The target is CSW64_14665, a UPF0145 family protein from Caulobacteraceae. Its binding site is a largely hydrophobic surface of helices and strands, bordered by loops and charged side chains.

Target sequence: MLITTTPFIEGQPVRAYKGAIYAQSILGANVVIDLLGAIRDFIGGHSRSYERVLARAREDAMKNLVKEAEKLGANAIIAVDLDYNTVGPQAQMLMVSVSGTAVVI

The starting design is a three-helix minibinder of 65 residues: PSPEELLEIYADYRRVEELFAEAEEAHGDGDLRTLSQALARFLRTHDRAAARGASYEDYAEWRAQ

This is the structural model for those sequences.
Amino acid sequence: MLITTTPFIEGQPVRAYKGAIYAQSILGANVVIDLLGAIRDFIGGHSRSYERVLARAREDAMKNLVKEAEKLGANAIIAVDLDYNTVGPQAQMLMVSVSGTAVVI
Amino acid sequence: PSPEELLEIYADYRRVEELFAEAEEAHGDGDLRTLSQALARFLRTHDRAAARGASYEDYAEWRAQ
């Protein structure tokens, strides 16, 4: 599955638009705390490993998005967008939201 | 990136640092909400910076001048 944030892929015209797709993942408080620690350590100059933690945080949302694209018979997702929102009664969790357009190229 | 886009990214990184500092001064429930807000803003800013070839390290270097 090819995934891009751009609205098209140069040299590979869209042959079919399968539709808008949306997925999300909720990071529990323990994951949020770990991610906060990694980023605070990075800002404090103690670590450069936060990118790996960030990639793990997005992984489930991206997997869910790919599953949605596969259900529609797509081979690519264009115009992918990510967003992040606090959720829960104490804002202790983070929702990772992802959207895109499922296409055949 | 344009100088205007870069300065906007830098302003957002500064806001992240302010939120972390506010959370350190807070006691009790406000601390967690402030930290989560800082995390959300950092992630959005990181994605926007990376798309434009910028980074937190670029901001930190600029700030130190």

Every structure and binding effect here is computed, not measured. Target residues are always labelled as such; the rest belong to the binder.

Initially, helix 2 lays L39, F42 and L43 across the site, flanked by F20 from helix 1 and Y56 from helix 3. Each trial makes swaps in the incumbent, the best design so far, and they carry forward only if the variant replaces it.

Trial 1: What do S36A, H46E and R52A do in helix 2?

Result: Predicted affinity is about the same, and the starting design stays. A36 gives up a hydrogen bond to the backbone of target A91 and touches target Q92. E46 preserves the histidine's hydrogen bond to target Y50, while position 52 has no lasting contact either way.

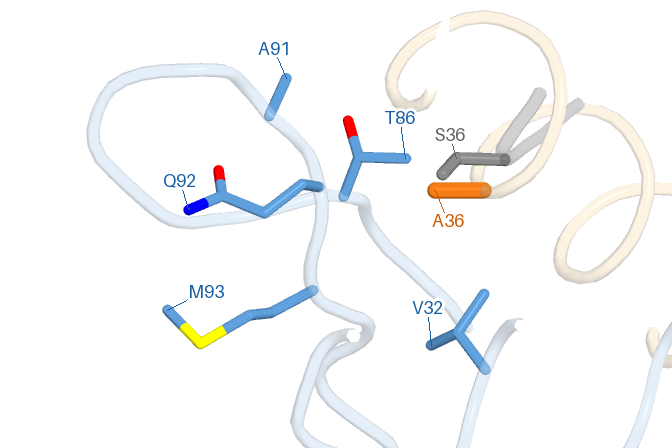
S36A near target A91 and Q92, with the old side chain gray, the new one orange and target residues blue. Throughout, dashed lines are the polar contacts of just the one model drawn; the text follows the consensus of the predictions, so the two can differ.

Trial 2: What about F20I in helix 1, with L43M and D47M in helix 2?

Result: The variant is a poorer predicted binder. It cannot be placed reliably, so only the old contacts offer clues. F20 covers target L36, I39, R40 and I43, and D47 forms a salt bridge with target R58 that methionine cannot make.

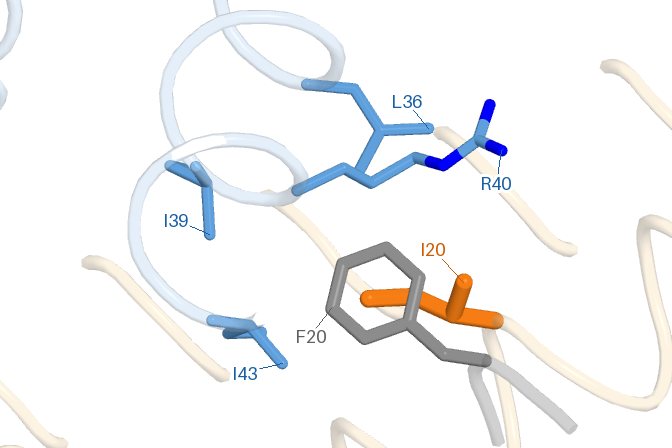
F20I beside target L36, I39, R40 and I43.

Trial 3: How does E24D in helix 1 fare alongside L32R and H46E in helix 2?

Result: Predicted affinity is higher, making this the incumbent. D24 keeps the salt bridge to target R40, and position 32 moves from target Q92 to target Q90. E46 retains the hydrogen bond to target Y50 and adds a salt bridge to target R48. That pairing may outweigh the nearby negative charge of target E51, though no swap is tested alone.

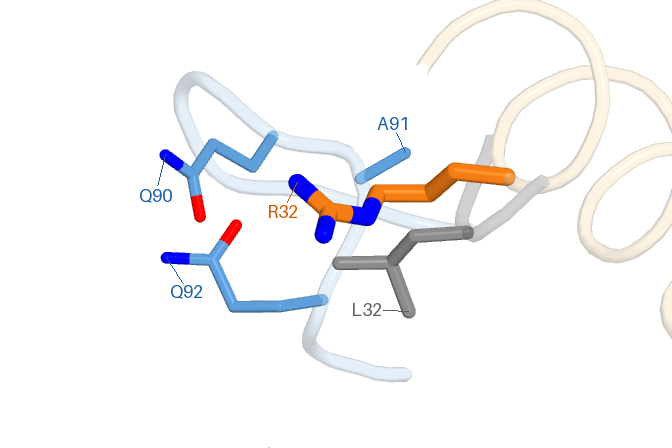
L32R near target Q90, A91 and Q92.

Trial 4: What happens when helix 2 takes R32S, L43S and E46Q?

Result: The combination is predicted to be harmful. The binder shifts, and S32 hydrogen-bonds to the target's loop backbone. But S43 only grazes target Y84, where leucine nestled among target L54, Y84 and L94, and neutral Q46 loses the salt bridge. These losses probably dominate.

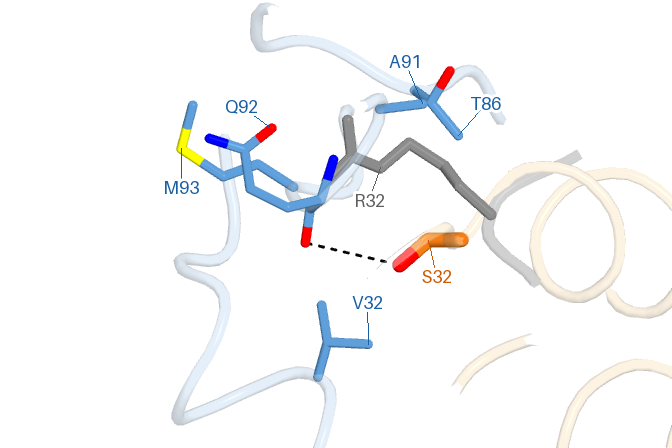
R32S near target A91 and Q92, with the old binder overlaid on the new pose.

Trial 5: What if D24E and E46H restore two original residues, with E61A added in helix 3?

Result: This is expected to be a weaker binder. E24 loses the bridge to target R40, and neither H46 nor E57 pairs with target R48. Position 61 makes no stable contact, suggesting that the lost salt bridges matter and that R32 alone does not explain the earlier gain.

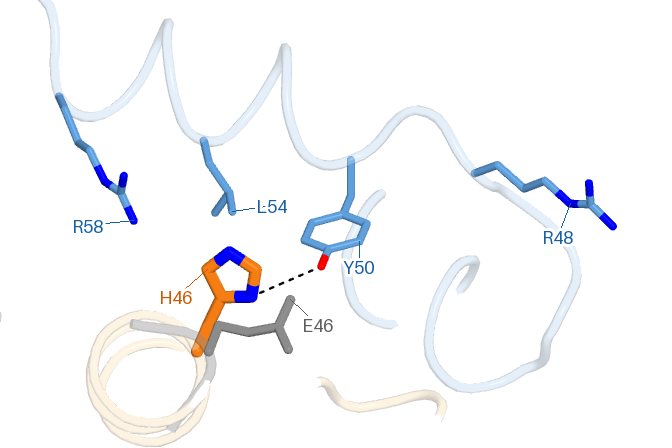
E46H among target R48, Y50 and L54.

Trial 6: How do L43M and E46M combine with E57R in helix 3?

Result: Predicted affinity is far lower. Both methionines find packing partners, and R57 pairs with target E51. However, both salt bridges to target R48 vanish, and binder F42 loses target F42 and Y50. The new contacts apparently cannot compensate.

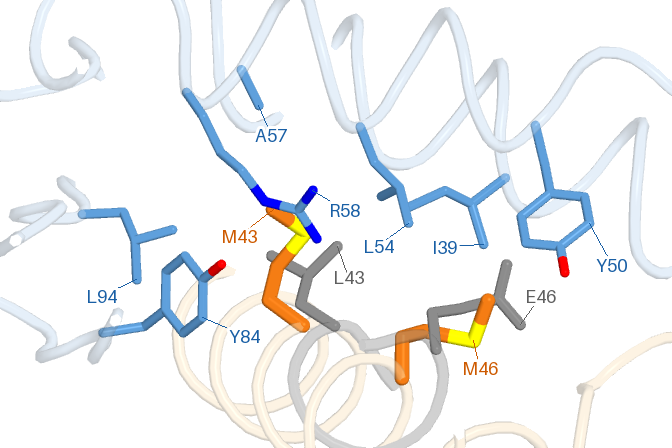
L43M and E46M near target Y50, L54 and Y84.

Trial 7: What follows from R32E, E46M and Y56E?

Result: The swaps are predicted to be harmful. E32 only brushes the target's loop, and M46 trades polar bonds for packing. Y56 rested on target F42 and I43; its replacement keeps the former and hydrogen-bonds to target S49, but approaches target E51, which may repel it.

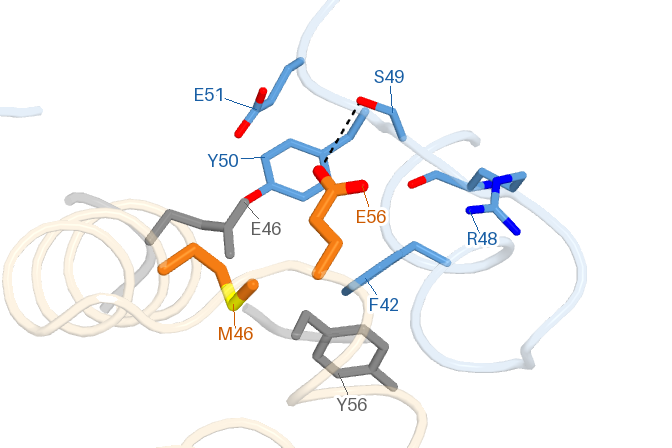
Y56E and E46M near target F42, S49 and E51, with the old binder overlaid on the new pose.

Trial 8: What if three acidic residues change through E46L, D47S and E57W?

Result: This is a far poorer predicted binder, with no dependable placement. The replaced side chains supplied the salt bridges to target R48 and R58, so losing that charge matching is a plausible cause.

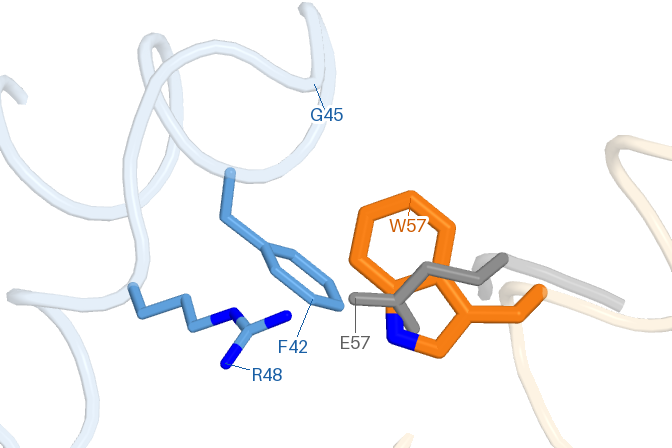
E57W beside target F42, G45 and R48.

Trial 9: How about S36T, F42K and Y56R?

Result: Much weaker binding is expected, and the arrangement of the complex is uncertain. In the incumbent, F42 and Y56 together cover target I39, F42, I43 and Y50. Positive charges probably suit this oily patch poorly, since burying a charge strips away its water.

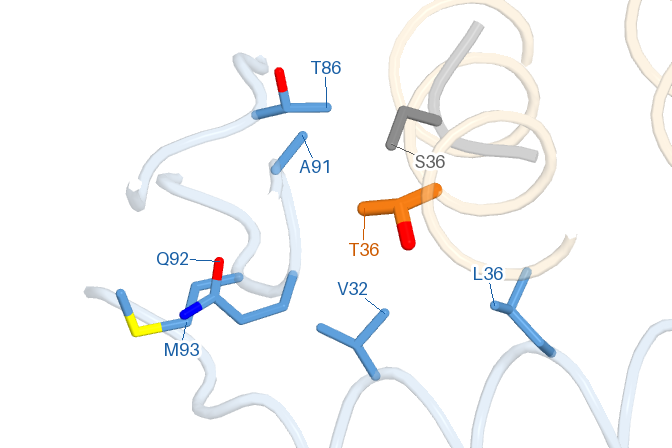
S36T near target T86, A91 and Q92.

Trial 10: What do E17H and F20W in helix 1 do together with S36T?

Result: Predicted affinity is lower. Position 17 remains marginal, and T36 keeps the hydrogen bond to target A91. W20 holds target I39 but loses target L36, R40 and I43, suggesting that the larger ring fits less well.

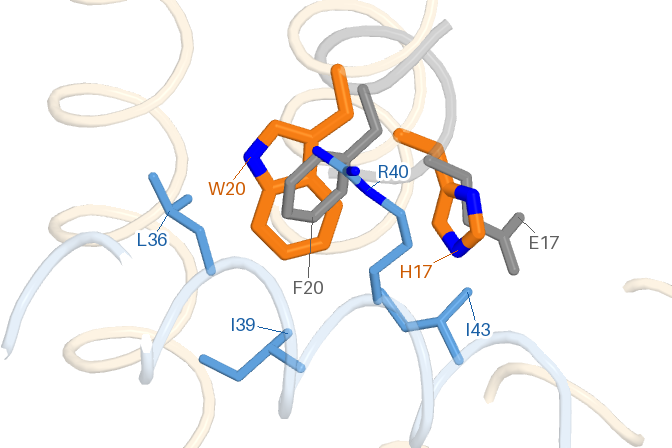
F20W and E17H beside target L36, I39, R40 and I43.

Trial 11: Where does D24E lead when joined by L35K and R44L in helix 2?

Result: The variant is a poorer predicted binder. This time E24 keeps its salt bridge, and K35 lies against target L36. The clearest loss is at position 44: leucine touches target Y84 but cannot reproduce arginine's hydrogen bond to that backbone or its bridge to target D83.

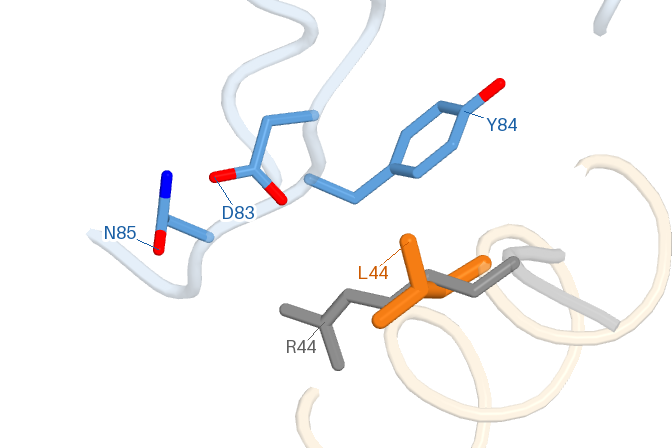
R44L alongside target D83, Y84 and N85.

Trial 12: What is the effect of E17D, R32I and Y56L?

Result: Together they are predicted to be very harmful. No trustworthy structure emerges to explain why. Leucine may cover target F42 and I43 less well than tyrosine, but R32, which meets target Q90, also changes.

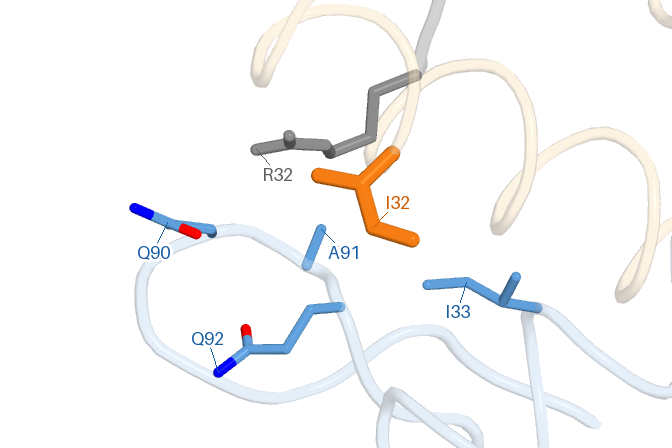
R32I near target I33, Q90, A91 and Q92.

Trial 13: How does the binder respond to E17W, S36T and L39V?

Result: It is expected to bind more weakly. All three new side chains pack against the target, with V39 retaining target L35, L36 and L94, so local contacts do not explain the drop. Farther away, E46 loses its bridge to target R48, which may contribute.

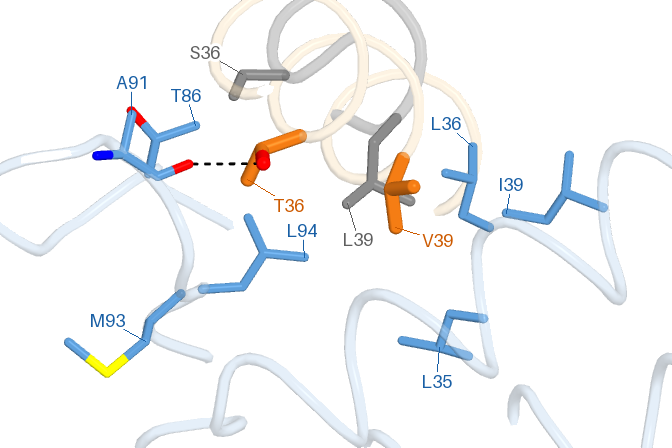
L39V and S36T among target L35, L36, T86 and L94.

Trial 14: What comes of L43V, D47T and Y56D?

Result: Predicted affinity is much lower, and the binder's position is unresolved. Valine has less reach than leucine, threonine cannot form a salt bridge with target R58, and aspartate replaces a ring that met hydrophobic residues. Any of these could matter.

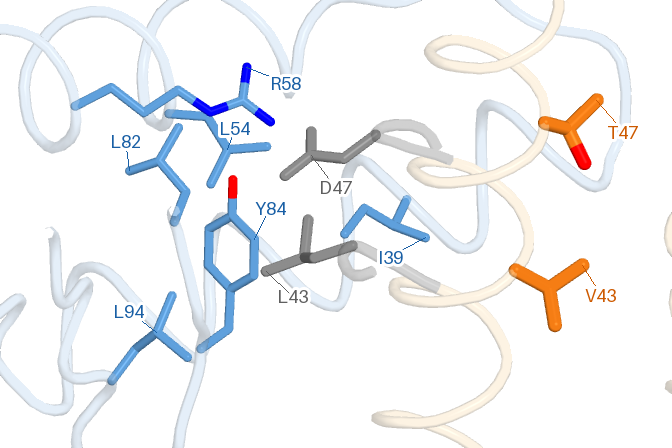
L43V and D47T near target L54, R58 and Y84, with the variant overlaid on the earlier pose.

Trial 15: What about S36A and A40V in helix 2, with A64S in helix 3?

Result: This is a far better predicted binder and becomes the incumbent. Where A40 only skimmed target Y84, V40 packs against target N85. A36 stays on target T86 without serine's hydrogen bond, and position 64 has no steady partner. Because S36A also appears in the neutral first trial, fuller packing by valine is an appealing explanation, though it is not isolated.

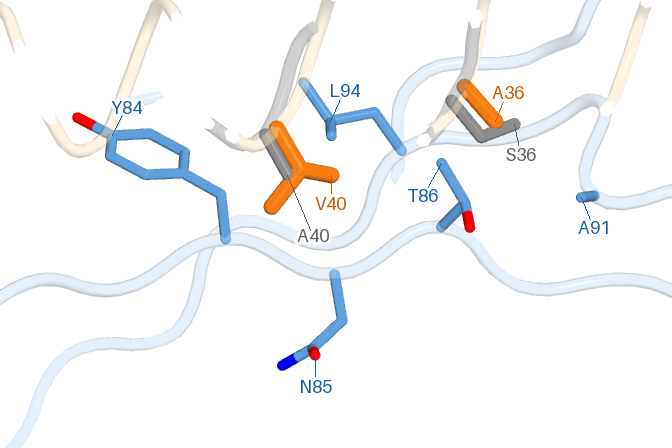
S36A and A40V beside target Y84, N85 and T86.

Trial 16: What happens with F20V, L43D and E57Y, one in each helix?

Result: A much weaker binder is expected. Its contacts cannot be assigned reliably, but the swaps shrink a broadly packed side chain, put a charge where leucine met hydrophobic partners, and remove an acid paired with target R48.

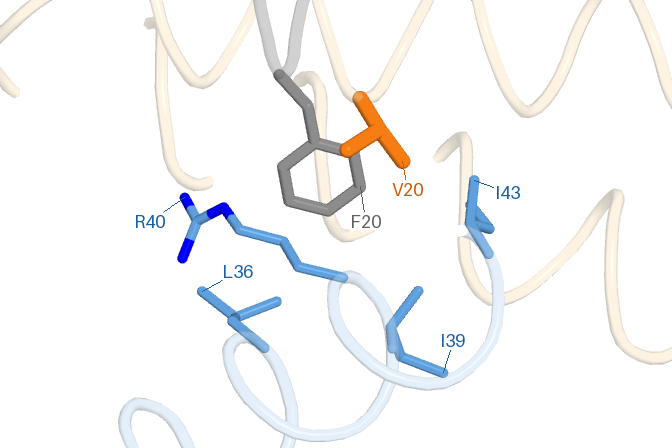
F20V near target L36, I39, R40 and I43.

Trial 17: How do the rings introduced by R32H, L43Y and E46W fare?

Result: Predicted affinity is lower. H32 meets target Q92, and Y43 packs widely and hydrogen-bonds to the backbone of target V53. Yet W46 gives up glutamate's polar bonds, and L39 loses target L35 and L36. The added bulk may disturb neighboring packing.

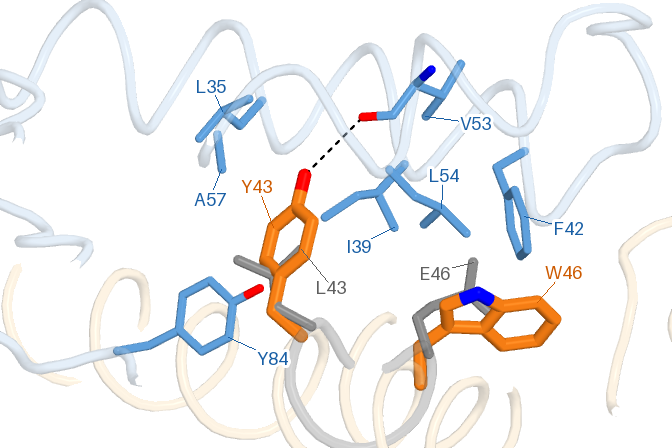
L43Y and E46W among target F42, V53, L54 and Y84.

Trial 18: What do L35K, L39S and F42M do along helix 2?

Result: They are predicted to be harmful. K35 brings a positive charge near target R40, S39 keeps only faint contact where leucine was well packed, and M42 lacks the ring's contact with target Y50. Both repulsion and thinner packing may contribute.

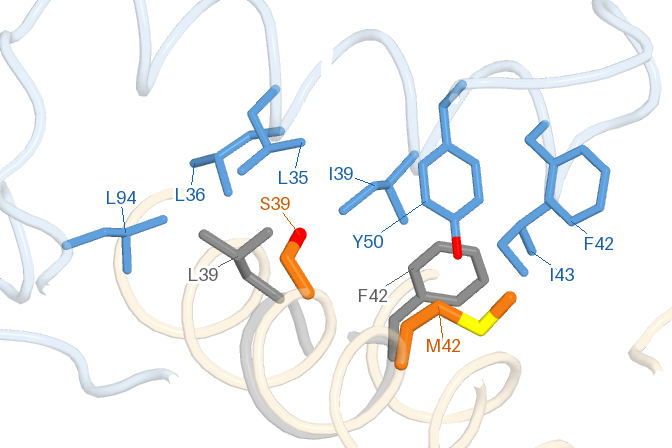
F42M and L39S near target L36, I39, F42 and Y50.

The best design overall comes from trial 15. It carries E24D, L32R, S36A, A40V, H46E and A64S, and is a far better predicted binder than the start, with a confidently modelled interface.

Final sequence: PSPEELLEIYADYRRVEELFAEADEAHGDGDRRTLAQALVRFLRTEDRAAARGASYEDYAEWRSQ

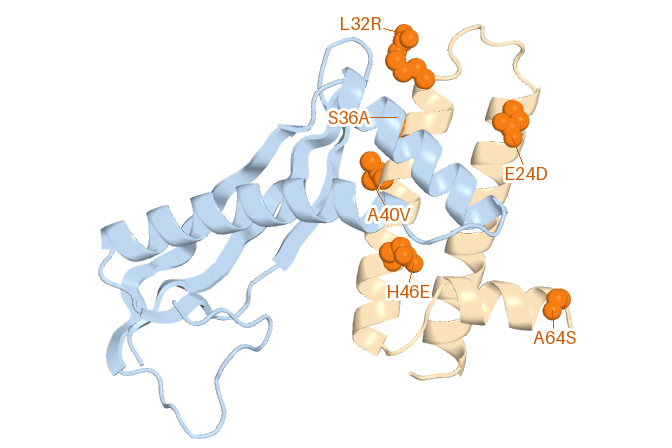
The whole final complex, with the target pale blue, the binder pale orange and side chains that differ from the start as orange spheres.

For this target, the predictions favor a hydrophobic center with charges around it, although every preference is inferred from grouped swaps. The center uses aromatic F20, F42 and Y56 against the helical patch around target I39, F42 and I43, with leucines at 35, 39 and 43. Compact A36 and V40 face target T86 and N85.

Around the edge, the favored design has acids opposite the target's arginines: D24 for target R40, E46 and E57 for target R48, and D47 for target R58. R44 pairs with target D83, and R32 rests on target Q90. The predictions argue against putting charged or small polar residues in the center, enlarging F20 to tryptophan, or trading the edge's salt bridges for hydrophobic bulk.